Fitting a nanobody to a RelE/ParE family toxin

A surface that mixes oily and charged side chains is awkward to bind. Covering the oily parts releases water, which helps, but burying a charge without a partner is costly. The site here, on a type II toxin-antitoxin system RelE/ParE family toxin from a Chloroflexota bacterium, sets aromatic rings and leucines among arginines and glutamates.

The target, possibly one domain of the full protein: MSSQDLTLPLRPFHEGAEFSLSFYERRGGASSIADFLAGLARKDRAVLAAHLERVAEHGPLYNPAKSTPLTSYDFLEFRGSGQQRVFWCYASGRRIVLLHGFTKKSSQTPRRELNRGERLRSELRSEIGE

The starting nanobody: EVQLVESGGGLVQAGGSLRLSCAASGSISSINAMGWYRQAPGKQRVVVASISSRGNTRYSNSVKGRFTISRDNAKNTVYLQMNSLKPEDTAVYYCWLIDSSFEEYWGQGTQVTVSS

All structures and binding effects here are computed, not measured in a laboratory. Residues are numbered sequentially along each chain, with no antibody numbering scheme.

At the start, the binder's CDR1 and CDR2 meet the target around H14 and E15, while CDR3 reaches its F13, F23 and the helical surface around R45. Each step changes the reference, meaning the best design so far.

Q: How would binding shift if the binder took on S50V, R58G, Y59L and I98T?

A: It would likely weaken. In the reference, S50 rests against target P12, R58 hydrogen-bonds to target S20, Y59 grazes the target's N-terminal stretch, and I98 covers target F13 and F23. The variant cannot be placed reliably, so its contacts are unknown and no single change can be blamed.

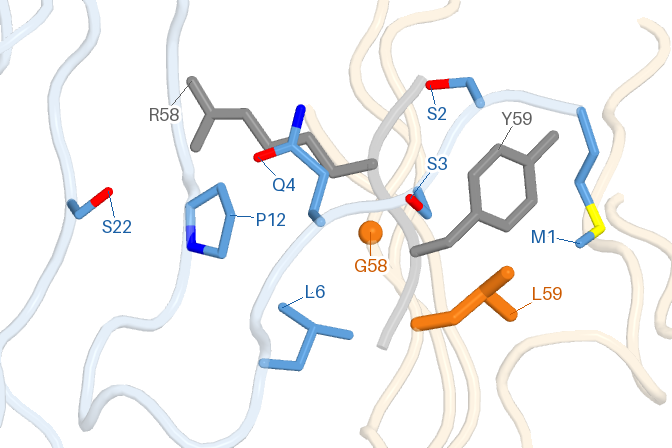
R58G and Y59L near target Q4, L6 and P12, with old side chains gray, new ones orange and target residues blue. Only one of the repeated predictions is pictured each time, with dashes for its possible hydrogen bonds; the description keeps to bonds found in a majority of the models.

Q: Do F102L and E104L make the binder stick better?

A: No, predicted binding is worse. F102 fills an oily patch that includes target F13, L37 and L52, and E104 forms a salt bridge with target R11. Leucine cannot supply that charge, a plausible cost, though the variant's position is uncertain.

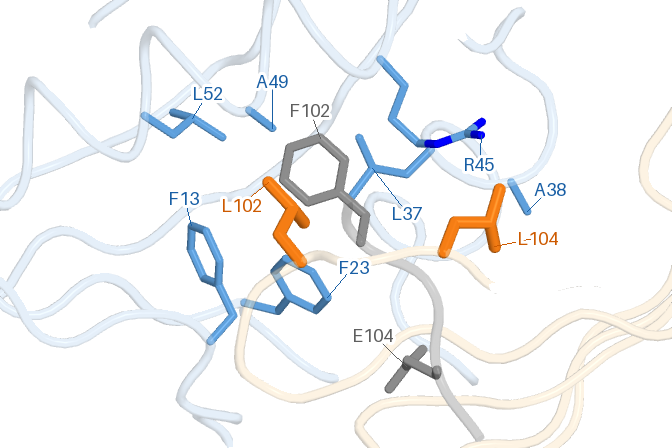
F102L and E104L with target F13, F23, L37 and R45.

Q: Is the R58K, S100T variant better, worse or a tie?

A: Worse, by prediction. Lysine keeps the charge but lacks the flat, branched tip of arginine, which may matter for the bond to target S20. S100 only brushes target A49. No dependable complex emerges to separate the effects.

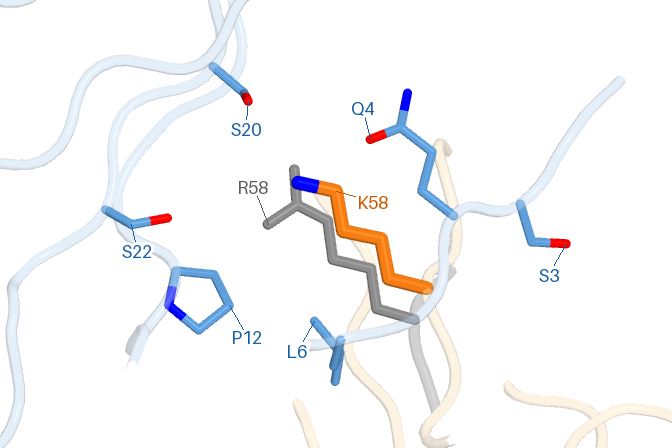
R58K near target L6, P12 and S20.

Q: Would S52H, R58I, E103S and E104Y make the binder better?

A: Probably not; it looks far worse, with no settled binding mode. The replaced residues all make polar links: S52 to target E15, R58 to S20, E103 to R45 and E104 to R11. Disturbing them together may be too much.

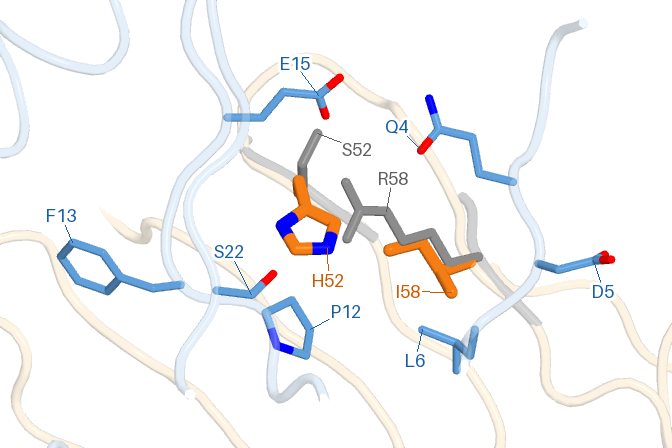
R58I and S52H, laid onto the reference pose, near target L6, P12 and E15.

Q: Does binding get worse or better with Y59V and F102R?

A: Much worse, most likely. Y59 has little contact to lose, but F102R would put a positive charge among the target's leucines and beside its R45. That mismatch is an inference, since the model cannot seat this variant.

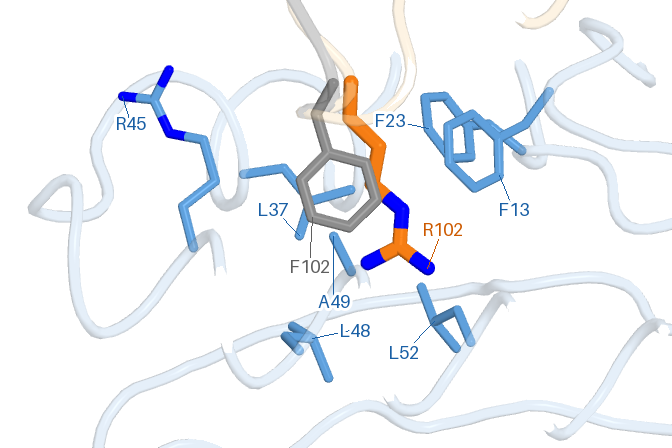
F102R, laid onto the reference pose, among target F13, L37, R45 and L48.

Q: How would binding shift with R58H alone?

A: It would likely weaken. This isolates position 58. Histidine is shorter and mostly uncharged, so it may not reach target S20 as arginine does, though no trustworthy structure shows this.

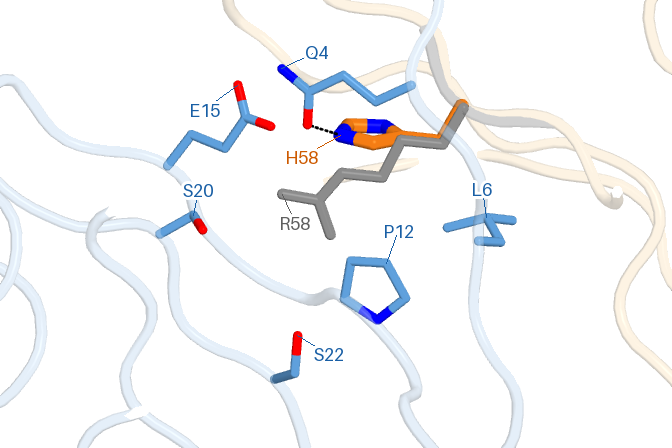
R58H near target L6, P12 and S20.

Q: Do R58M, I98Y, F102L and E104L help the binder stick?

A: No, modelled binding is far worse, and the placement is unresolved. The variant gives up the groups that bond to target S20 and R11, and reshapes both side chains covering target F13. Tyrosine may crowd that spot.

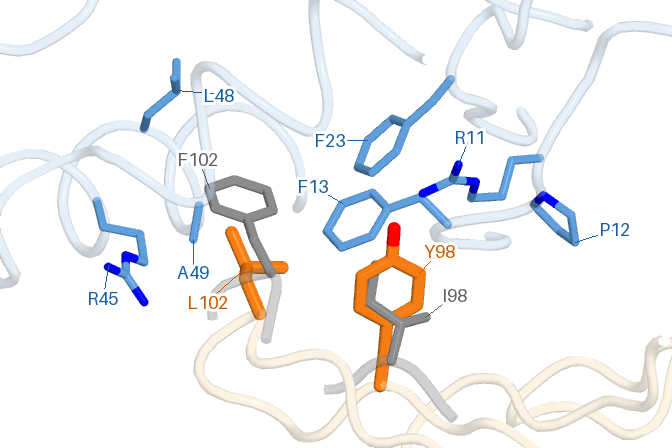
F102L and I98Y, laid onto the reference pose, near target F13, F23 and R45.

Q: Better, worse or a tie for N32L with R54N?

A: Predicted worse. N32 hydrogen-bonds to target H14, while R54 bonds to the backbone of target E15 and pairs with E57. Leucine's side chain cannot hydrogen-bond and asparagine has no charge, which may explain a variant that finds no clear seat.

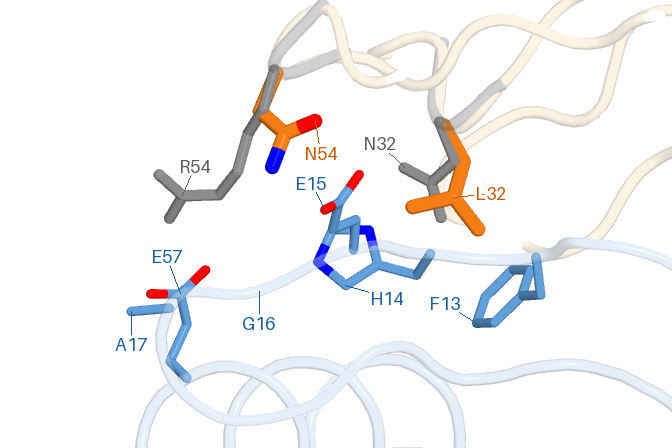
R54N and N32L, laid onto the reference pose, near target H14, E15 and E57.

Q: Would N32M, T57S, Y59N and F102Y improve the binder?

A: Probably not; it looks worse. Methionine gives up the polar group facing target H14, and tyrosine brings a hydroxyl to the oily patch. T57 and Y59 make little or no contact. Without a credible complex, the cause stays open.

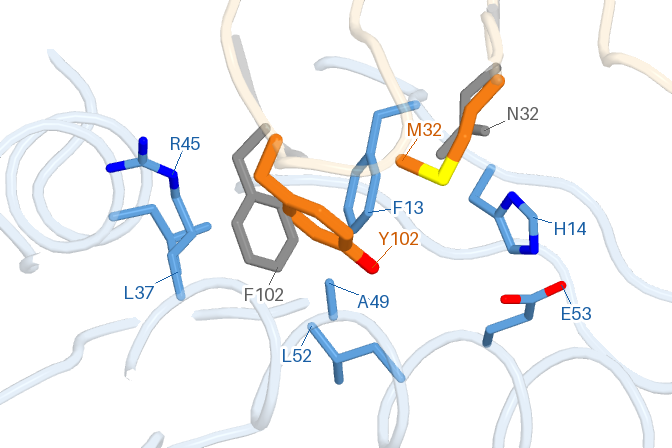
F102Y and N32M near target F13, H14, L37 and L52.

Q: Which way does binding go with S50G, T57S, I98T and S101G?

A: Worse, most likely. Glycine removes the side chain beside target P12, and threonine offers target F13 and F23 a smaller, more polar partner. T57 and S101 have little contact to give up. How the variant would sit is unclear.

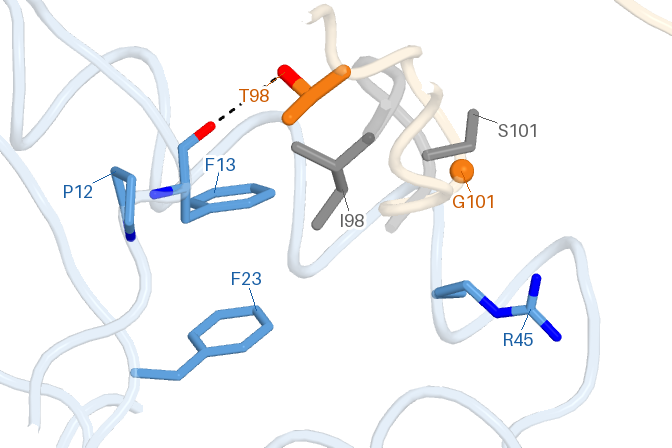
I98T and S101G near target F13, F23 and R45.

Q: How would binding shift with Y59F and I98R?

A: It would likely weaken a great deal. Y59F removes only a hydroxyl at the interface's edge, so I98R is the stronger suspect, bringing charge to target F13 and F23, near R11. No firm structure backs that reading, and the starting design remains the reference.

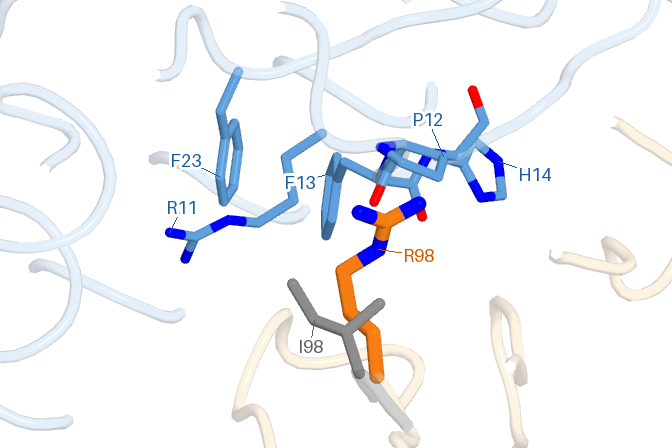
I98R, laid onto the reference pose, near target R11, F13 and F23.

Q: Do S30R and E103L make the binder stick better?

A: Yes, predicted binding improves. S30 had no steady partner, whereas R30 reaches target E53 for a salt bridge. L103 trades the salt bridge with target R45 for nonpolar contact with A38 and R45. Nearby, binder E104 gains contact with target F23, and F102 leaves R45. Either change could be responsible, and both enter the reference.

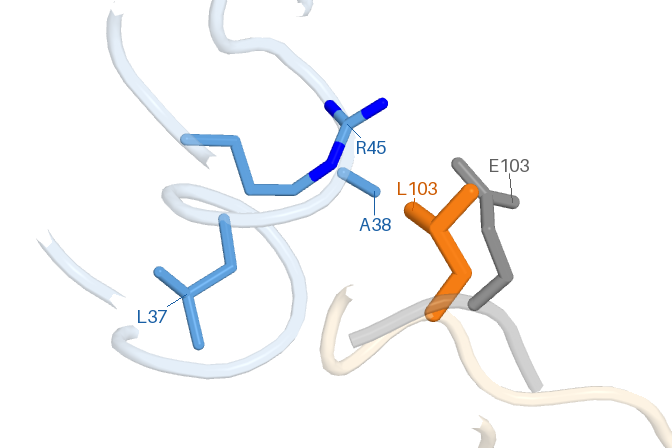
E103L beside target L37, A38 and R45.

Q: Is the variant with A33G, S53N, I98L and F102G better, worse or a tie?

A: Far better, by prediction. Unlike serine, N53 lies against target H14 and E15 and hydrogen-bonds to the E15 backbone. L98 keeps covering target F13 and F23, while the glycines give up most of the contact that A33 and F102 made. Binder N32 swaps its hydrogen bond from target H14 to the F13 backbone, and Y37 meets target E25.

Losing so well-placed a phenylalanine looks costly, but smaller residues may let the loops settle closer. No change earns the credit alone, and all four are carried forward.

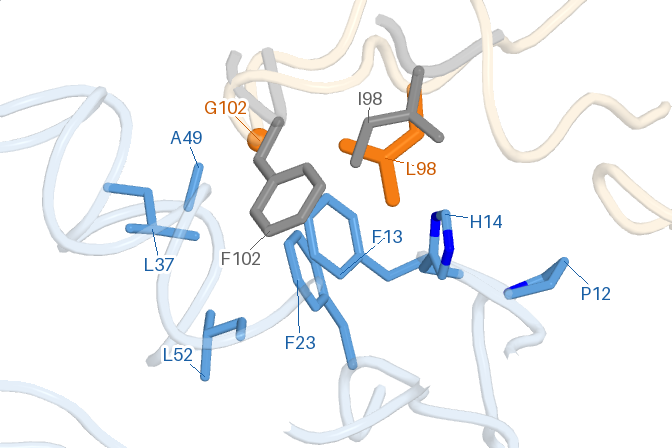
F102G and I98L near target F13, F23 and L37.

Q: Would L98M make the binder better?

A: Probably, yes. Methionine touches the same target rings, F13 and F23, and its flexible, unbranched chain may fit them more closely than leucine. Binder S101 also gains contact with target R45, while E104 loses target A34. M98 joins the reference.

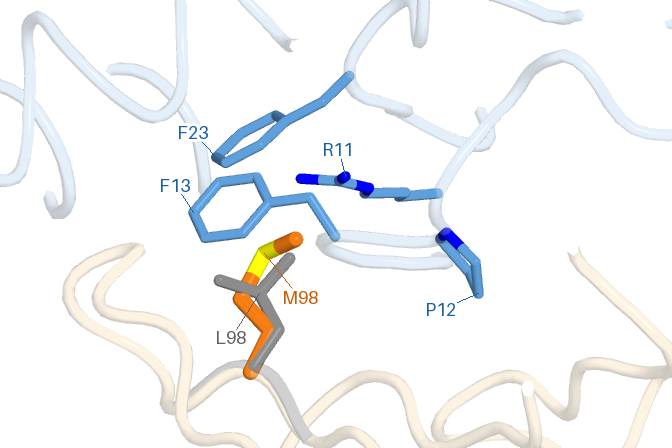
L98M beside target F13 and F23.

Q: Does binding get worse or better with N56S and M98I?

A: Most likely neither. S56 keeps the hydrogen bond to target E15 with less surface contact, and I98 still covers target F13 and F23. Both seem tolerated, although opposing effects could cancel. The reference keeps N56 and M98.

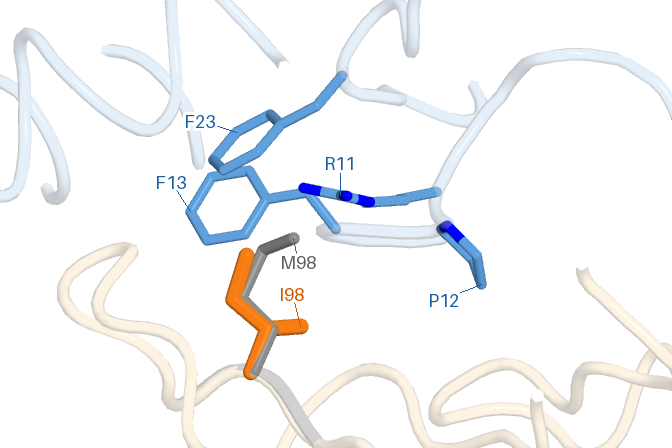
M98I beside target F13 and F23.

Q: How would binding shift with S52T, N53S, S101V and G102L?

A: It would likely weaken sharply. T52 keeps its bond to target E15, V101 makes a backbone hydrogen bond to target R45, and L102 refills the oily patch. But S53 loses the bond to the E15 backbone, binder N32 loses its hold on target F13, and W96 leaves target P12. Filling the patch may push the binder off that strand, though N53S could also be responsible.

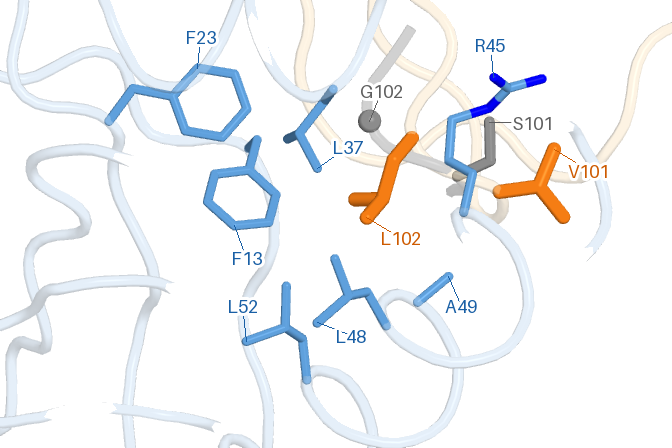
G102L and S101V near target F13, L37, R45 and L48.

Q: Does L103E make the binder stick better?

A: No, computed binding gets worse. The salt bridge with target R45 returns, but contact with A38 goes, binder S101 leaves R45, and R58 leaves target L8. An exposed ion pair competes with water, so leucine's nonpolar contact is plausibly worth more here. L103 stays.

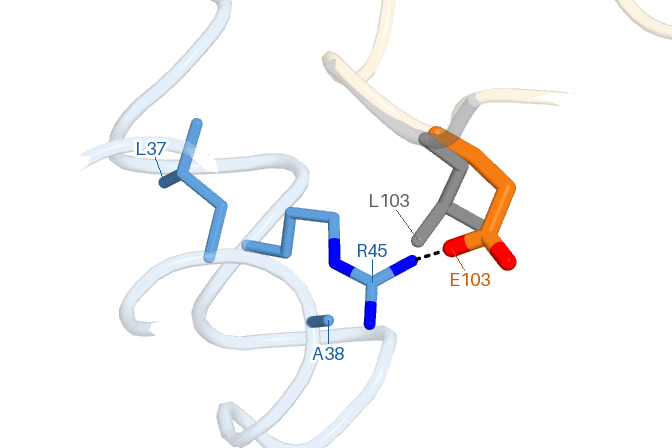
L103E beside target L37, A38 and R45.

The best design overall carries S30R, A33G, S53N, I98M, F102G and E103L. It is predicted to bind far better than the start, with a confidently modelled interface.

Its sequence: EVQLVESGGGLVQAGGSLRLSCAASGSISRINGMGWYRQAPGKQRVVVASISNRGNTRYSNSVKGRFTISRDNAKNTVYLQMNSLKPEDTAVYYCWLMDSSGLEYWGQGTQVTVSS

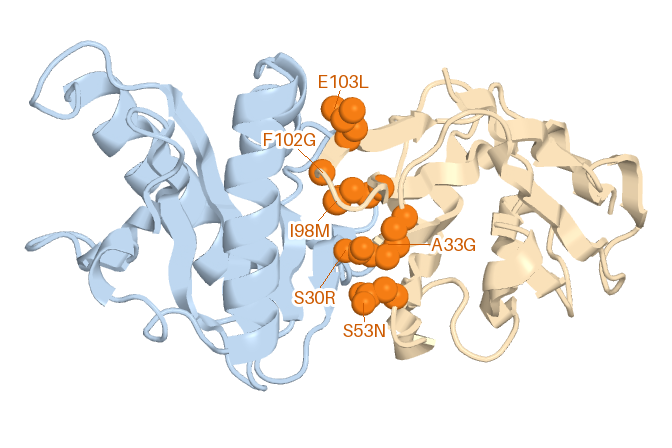
The final complex, with the target pale blue, the binder pale orange and side chains that differ from the start as orange spheres.

The predictions favor a binder that grips the target's strand from R11 to E15. Polar side chains at binder 32, 52, 53, 54 and 56 supply hydrogen bonds, with N32, N53 and R54 reaching the target's backbone, while S50 and W96 cover target P12. Around them, binder R30, R54 and E104 pair with target E53, E57 and R11, though none is tested alone.

Target F13 and F23 appear to want a nonpolar residue at binder 98, with methionine ahead of leucine and isoleucine apparently tolerated. At 103, leucine is favored over glutamate despite the neighboring target R45. Glycine at 102 belongs to the best combination, so filling the oily patch seems unnecessary.

The predictions argue against polar or charged residues at 98, arginine at 102, and stripping the polar groups from 32, 54 or 104, although that evidence comes from combined changes. They also favor keeping R58: it ends up against target L8 and near the like charge of R95, yet every variant replacing it fares worse.